The starting design is a 67-residue minibinder modelled against an N-acetyltransferase from Micrococcaceae.

Target sequence: MTGTPSAENNSTTVERIAHKNLRLEQDEDRERYELWQGEQFIGFLGYHDDDDVVEIQHTIIAERFGRQGYARALVTLVLDKLRSEGKKIIPQCSYVLDYLSRYPEYKDMVLRT

Starting design: QVSEKALRGWFAFVEKIKEKFRDNPGLSDKQRRNYRSDALDLLRMVKEGVDVSEEELKKLHDYVMFN

This is the structural model for those sequences.
């Protein structure tokens, strides 16, 4: 039974509970982040990097992995990485907009206006 | 087997890309290629377990490539 966790322990919960051996791979030429679990390709997040601002365009998880927390894990990993790089975001996909309402600790990354 | 929901989702994604291209004529060739490539990867992910003919897959591929 998976529920959407509260804002507490989001990063720790992602690694320990459902998604062991997750690996984020960045393909800069294709402008996307890929989520892998071991050798299994799970899905990807498309973006456009314009200076210090990252436009997040779509979040895509293969249907067989849907509704198992993989999309949440992917977005968490990407946002943690972008925050460590000092980047701001422009969310343009509905999943990330919903994610930010559920995990408000990432809202300060959104480029105002 | 692919669900009709997943295939409808793919068509909706492609339509959003077409709107993006129409509304943003200044998109670079690289950005356009990346959107199309992502749409084709999504189609491959949807077709896992799909009983769709090679002819039908070519039609879907061409639909994406001719925007």
């Amino acid at each position: 039974m998976t529920g959407t966790p509260s804002a507490e322990n989001n990063s720790t919960t992602v690694e320990r509970i459902a998604h062991k051996n997750l690996r984020l791979e960045q393909d800069e030429d294709r402008e996307r982040y890929e989520l892998w679990q071991g050798e299994q390709f799970i899905g990807f997040l498309g973006y456009h990097d314009d200076d210090d601002v990252v436009e997040i365009q779509h979040t895509i998880i293969a249907e067989r992995f849907g509704r198992q927390g993989y999309a949440r894990a992917l977005v968490t990993l990407v946002l943690d990485k972008l925050r460590s790089e000092g980047k701001k975001i422009i969310p343009q996909c509905s999943y990330v907009l919903d994610y930010l309402s559920r995990y408000p600790e990432y809202k300060d990354m959104v480029l105002r206006t | 087997q692919v669900s009709e929901k997943a295939l409808r989702g793919w068509f909706a994604f492609v339509e959003k890309i077409k709107e993006k291209f129409r509304d943003n004529p200044g998109l670079s060739d690289k950005q356009r290629r990346n959107y199309r490539s992502d749409a084709l990867d999504l189609l491959r992910m949807v077709k896992e377990g799909v009983d769709v003919s090679e002819e039908e897959l070519k039609k879907l591929h061409d639909y994406v490539m001719f925007n």

The binder lies across the target's strands and adjoining loops, mainly through helix 2. At one end of this helix, K30 and N34 meet the target loop carrying D29 and R30, while binder Q31 and Y35 hydrogen-bond to target H48 and Q57. In the middle, binder S37, D38 and D41 face the target's arginines, R30 and R32. Further along, binder L42 and M45 rest on a hydrophobic patch around target I60, and binder E48, in the following loop, pairs with target R64. Helix 1 adds contacts through A6, F13 and K20.

All structures and outcomes here are computed, so each verdict reflects a predicted interface and not a laboratory measurement. Each mutant carries one replacement in the binder and is compared with the baseline, the best design up to that point.

## Mutant 1: D38Q

D38Q ranks far lower than the starting design. The aspartate, midway along helix 2, forms salt bridges with target R30 and R32, hydrogen-bonds to H58 and lies against F44. Glutamine is longer and neutral, and the mutant cannot be placed reliably on the target, which suggests that the charge helps fix the binder's position.

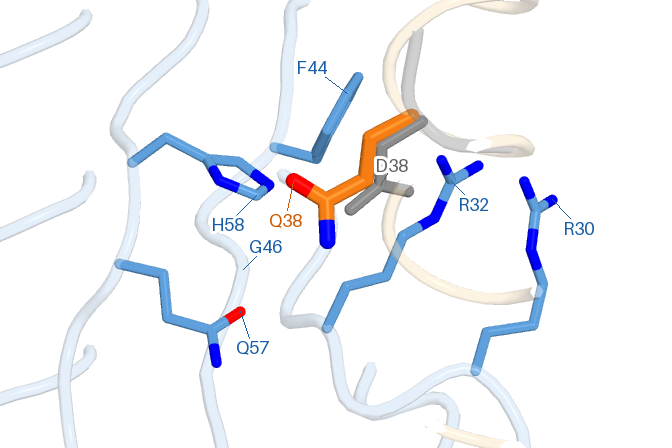
D38Q laid onto the earlier design's pose near target R30, R32, F44 and H58, with the old side chain gray, the new one orange and target residues blue. Throughout, dashed lines are the polar contacts of just the one model drawn; a bond that most other predictions lack is treated as absent in the text.

## Mutant 2: Q31Y

With Q31Y, predicted affinity falls sharply. Binder Q31, early in helix 2, both rests against target H48 and hydrogen-bonds to it. With tyrosine the model finds no dependable binding mode; a rigid ring probably cannot reproduce the placement of the flexible amide.

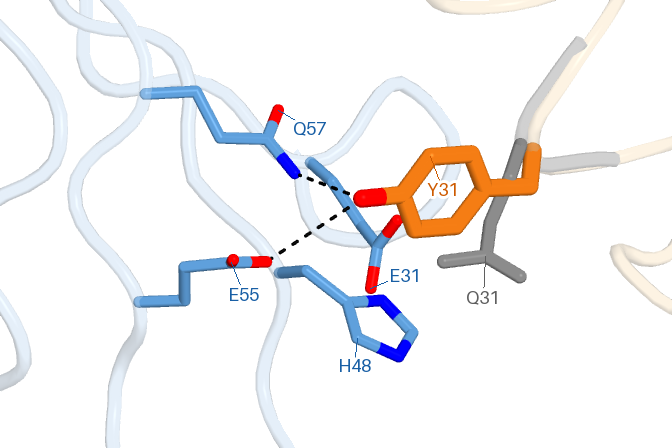
Q31Y beside target E31, H48, E55 and Q57.

## Mutant 3: Q31G

Q31G also comes out far behind in the prediction. Glycine removes the side chain that meets target H48, and the docking is again uncertain. It also tends to weaken helices, but as both a larger and a smaller residue do badly, the likelier common cause is loss of the glutamine's fit to H48.

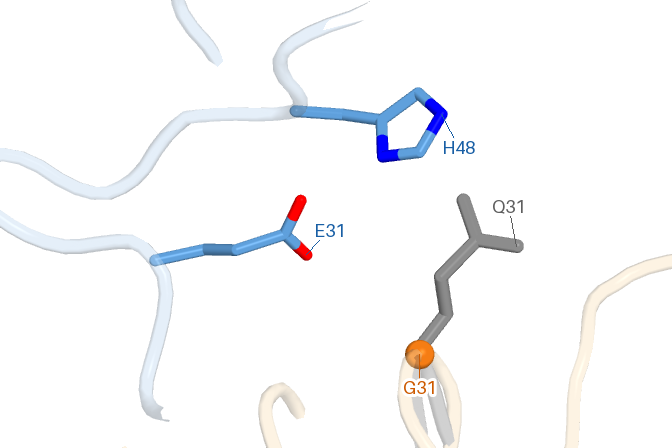
Q31G beside target E31 and H48.

## Mutant 4: D38N

D38N is predicted to impair binding severely, leaving no well-defined complex. Asparagine has nearly the shape of aspartate and can still hydrogen-bond, but it cannot form salt bridges with target R30 and R32. So conservative a replacement points to the carboxylate itself as what matters.

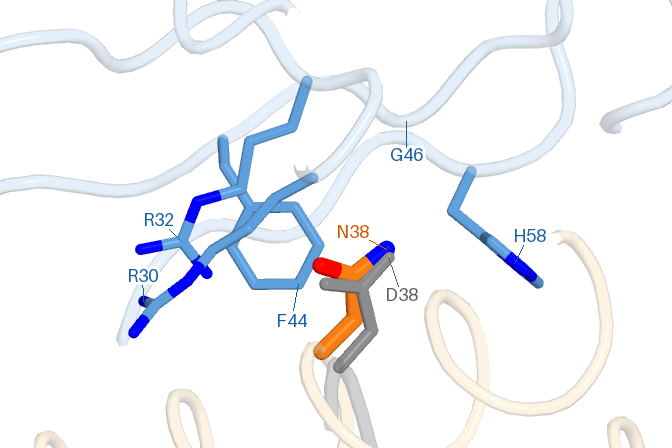
D38N among target R30, R32, F44 and H58.

## Mutant 5: D41F

Predicted affinity rises with D41F, which becomes the baseline. The aspartate in helix 2 pairs with target R30 and R32, whereas the phenylalanine packs against target R32, E34, F41 and F44. Covering these aromatic rings and the arginine's flat face appears to be worth more than the salt bridges.

Other contacts shift too. Binder R33 now hydrogen-bonds to the backbone of target D29 and lies against R30, despite their like charges. Binder K20 loses its hydrogen bond to target Q92, binder K30 its packing on target D29, and binder N34 its bond to the backbone of target R30.

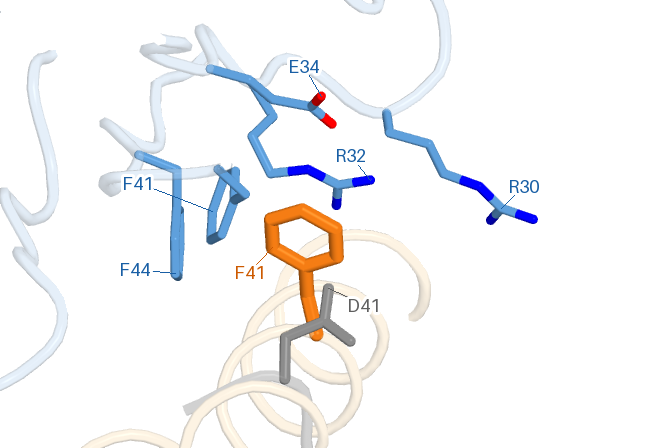
D41F among target R30, R32, E34, F41 and F44.

## Mutant 6: K20Y

K20Y ranks lower than the baseline. The lysine on helix 1 forms a salt bridge with target E55, which tyrosine only grazes. A flexible, positive side chain seems better suited to this acidic neighbour than a neutral ring.

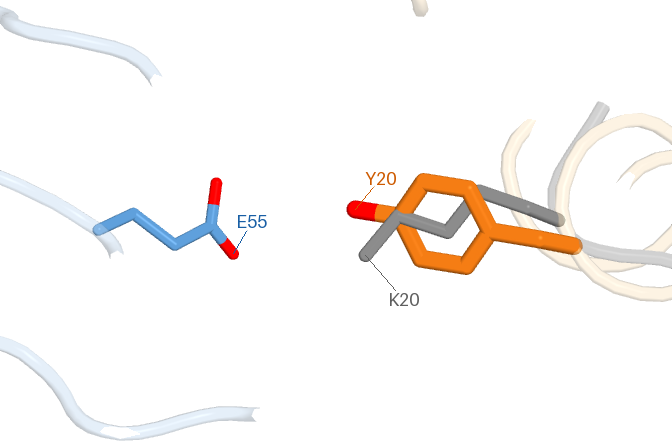
K20Y beside target E55.

## Mutant 7: L42F

L42F is predicted to improve binding, and the baseline becomes D41F+L42F. Leucine and phenylalanine at this helix 2 position both contact target F44 and I60, but the larger ring plausibly fills the hydrophobic patch more completely. Relative to the previous baseline, binder M45 also gains packing against target I60 and I61. The gain comes despite the loss of binder K20's salt bridge to target E55 and binder R33's packing on target R30.

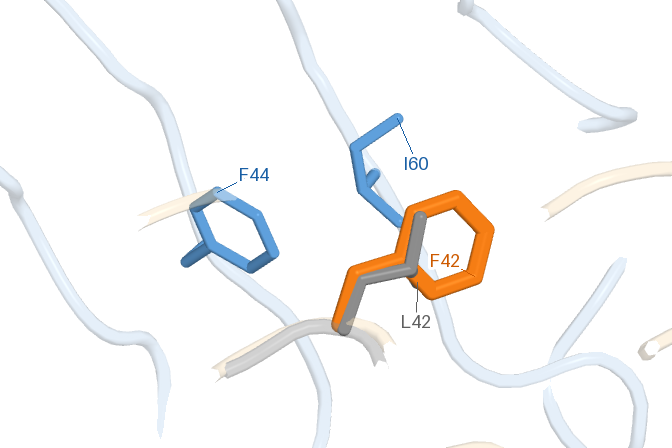
L42F beside target F44 and I60.

## Mutant 8: I17F

I17F comes out far behind in the prediction. Neither side chain at this helix 1 position makes lasting contact with the target, so the interface does not explain the result. The ring may disturb the packing of the binder's own helices.

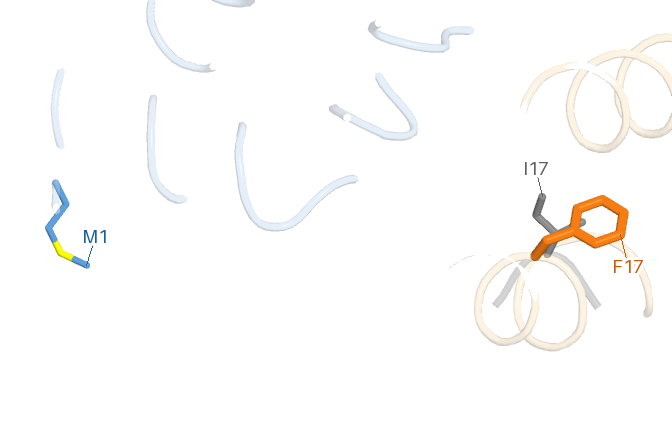
I17F shown with target M1.

## Mutant 9: D38M

Predicted affinity falls steeply with D38M. In this baseline, the aspartate keeps its salt bridge to target R32, its hydrogen bond to H58 and its contact with F44. Methionine might suit the aromatic neighbour, but it offers little to the polar ones, and the model no longer settles on a pose.

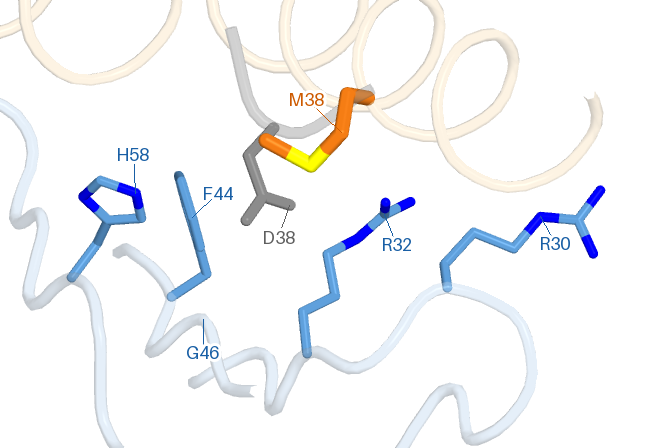
D38M among target R30, R32, F44 and H58.

## Mutant 10: N34D

N34D ranks far lower. The asparagine on helix 2 lies against target R30 and hydrogen-bonds to E31 and the backbone of D29. Aspartate lacks the amide's hydrogen-bond donor and brings negative charge toward these acidic residues. Either could account for the mutant's uncertain placement.

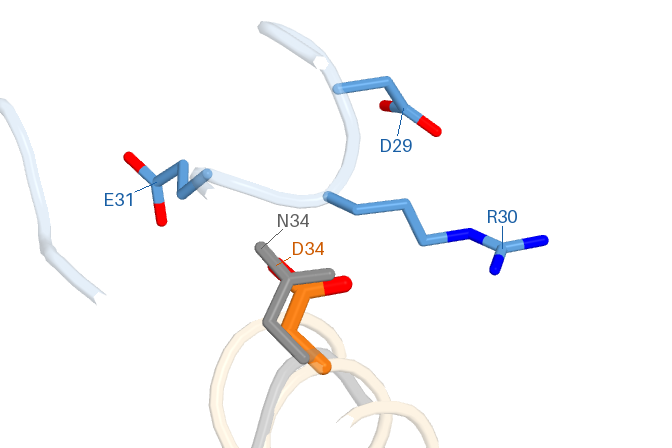
N34D laid onto the earlier design's pose, near target D29, R30 and E31.

## Mutant 11: E48S

E48S leaves predicted affinity about the same and is not carried forward. In this baseline, the loop glutamate only brushes target R64, as does the serine. The pairing seen in the starting design therefore looks peripheral and dispensable.

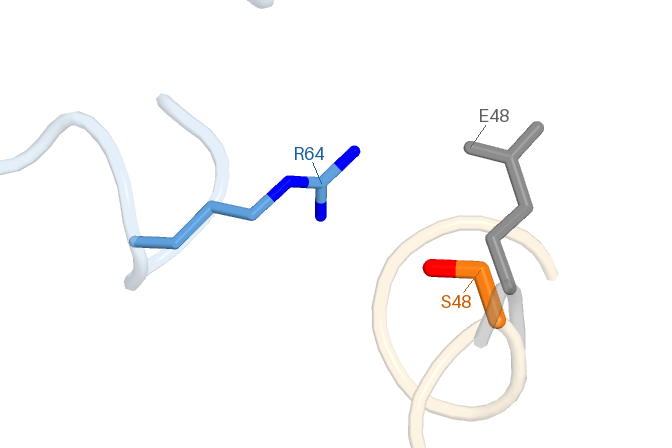
E48S beside target R64.

## Mutant 12: K20F

K20F is predicted to impair binding. The lysine now makes only glancing contact with target Q92, and phenylalanine has no persistent partner on the target. With no steady salt bridge to lose, the contacts explain little. Taken with K20Y, the result suggests that an aromatic ring is a poor match for this polar edge.

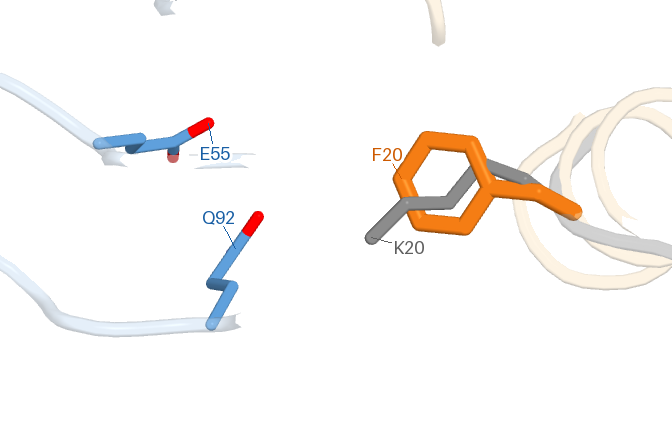
K20F near target E55 and Q92.

## Mutant 13: D38L

D38L falls far behind in the prediction, with no reliable docking. Leucine branches as aspartate does, but it can neither pair with target R32 nor hydrogen-bond to H58. Similar shape and added hydrophobicity apparently cannot stand in for those interactions.

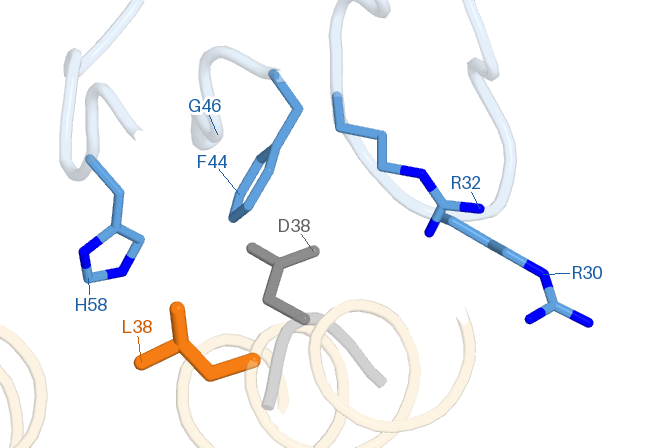
D38L among target R30, R32, F44 and H58.

## Mutant 14: K30L

With K30L, predicted affinity drops sharply and the binder's position becomes uncertain. The lysine, early in helix 2, only lightly touches target D29 and E31, too little to explain so large an effect. Its positive charge may complement this acidic stretch even without close contact.

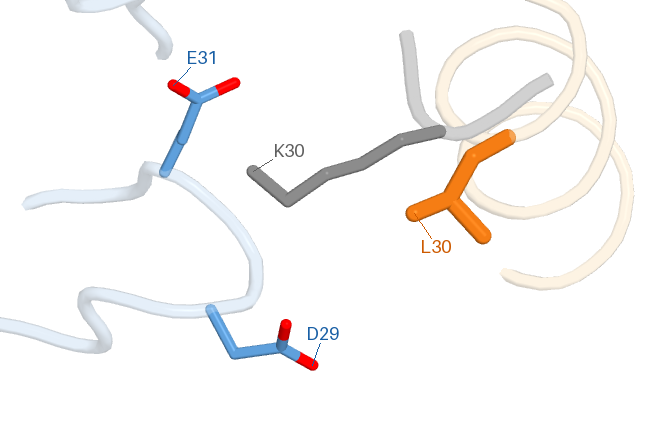
K30L laid onto the earlier design's pose, near target D29 and E31.

## Mutant 15: S37R

S37R ranks far below the baseline. The small serine on helix 2 hydrogen-bonds to target R30 and R32. Arginine would bring bulk and positive charge between them, and crowding or repulsion probably explains why no convincing complex emerges.

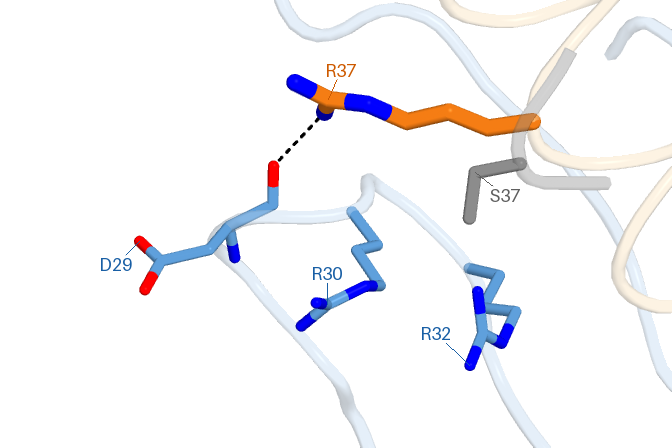
S37R near target D29, R30 and R32.

## Mutant 16: K47F

K47F comes out far ahead in the prediction, making D41F+L42F+K47F the baseline. The position lies at the end of helix 2, and neither lysine nor phenylalanine holds a contact with the target, so contacts do not account for the gain. The ring might stabilise the binder's own fold in a shape suited to docking.

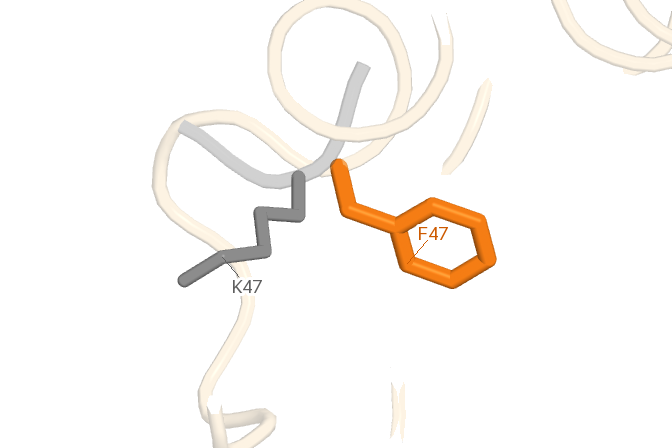
K47F, with no target residue close enough to be drawn.

## Mutant 17: F41Y

F41Y ranks about level with the baseline, which keeps its phenylalanine. Tyrosine preserves the packing against target R32, E34, F41 and F44 and adds a hydrogen bond to E34. The shared ring seems to supply the benefit, while the new bond may merely replace one that the hydroxyl would make with water.

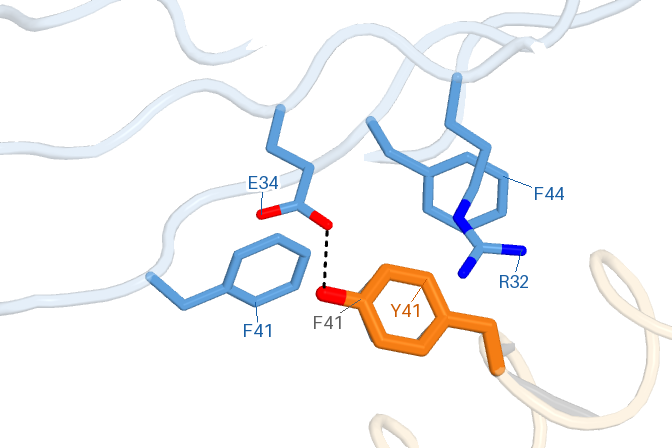
F41Y among target R32, E34, F41 and F44.

## Mutant 18: D38T

D38T is predicted to impair binding severely. This mutant does dock, with threonine resting against target R32 and F44, but the salt bridge to R32 and the contacts with H58 are gone. As with the other replacements here, the missing carboxylate is the likely cause.

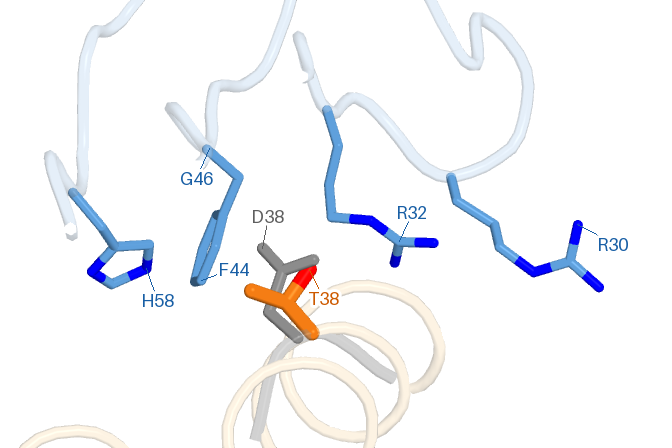
D38T among target R30, R32, F44 and H58.

## Mutant 19: Y35V

Predicted affinity falls with Y35V. The tyrosine on helix 2 lies across target Q57 and H58 and hydrogen-bonds to Q57, whereas valine scarcely reaches Q57. The loss plausibly reflects both the smaller surface and the missing hydroxyl.

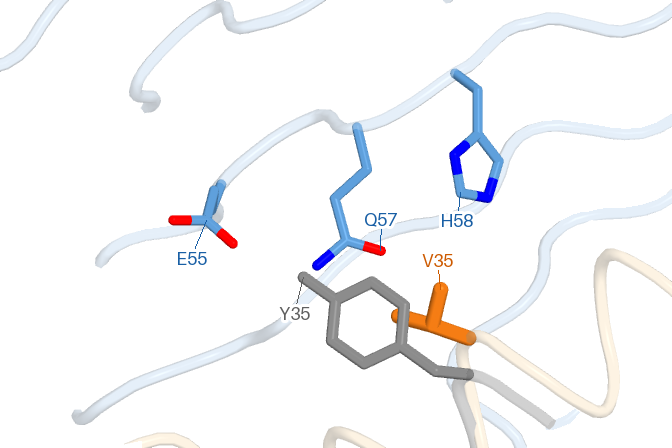
Y35V near target E55, Q57 and H58.

## The final design and the target's preferences

The best design is D41F+L42F+K47F, which ranks far higher than the starting design and has a confidently predicted interface.

Final design: QVSEKALRGWFAFVEKIKEKFRDNPGLSDKQRRNYRSDALFFLRMVFEGVDVSEEELKKLHDYVMFN

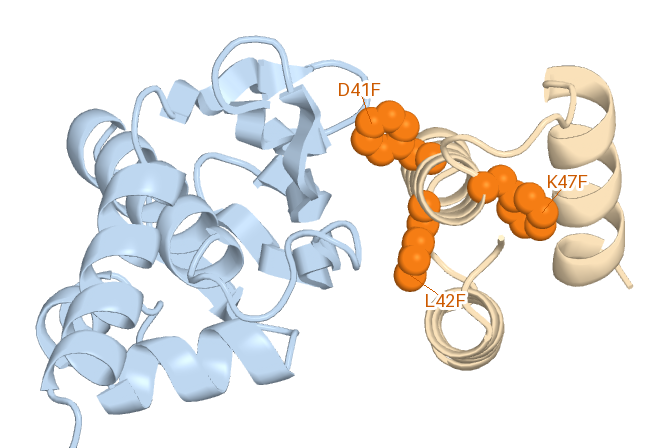
The whole final complex, with the target pale blue, the binder pale orange and the side chains that differ from the start as orange spheres.

The predictions favor a helix that presents polar side chains along one stretch and hydrophobic ones along the next. Binder D38 is the best-supported anchor, pairing with target R32 and hydrogen-bonding to H58; every neutral replacement tried ranks far lower. Around it, the binder does best with amides at Q31 and N34, facing target H48 and D29 to E31, a small polar S37 beside target R32, and Y35 across target Q57 and H58. Lysine is preferred at binder positions 20 and 30, which in the final model form salt bridges with target E55 and E31, respectively.

On the hydrophobic stretch, the predictions favor phenylalanine or tyrosine at binder position 41, against target R32, F41 and F44, and phenylalanine at position 42, against target F44 and I60. Binder F13 and M45 also cover this patch, although neither is varied. Phenylalanine at binder position 47 is strongly favored for reasons the contacts do not reveal, while position 48 tolerates serine.

The changes to avoid in the binder, on these predictions, are removing the charge at position 38, placing an acid at 34 or an arginine at 37, giving up Q31 or K30, shrinking Y35, and introducing aromatic rings at 17 or 20.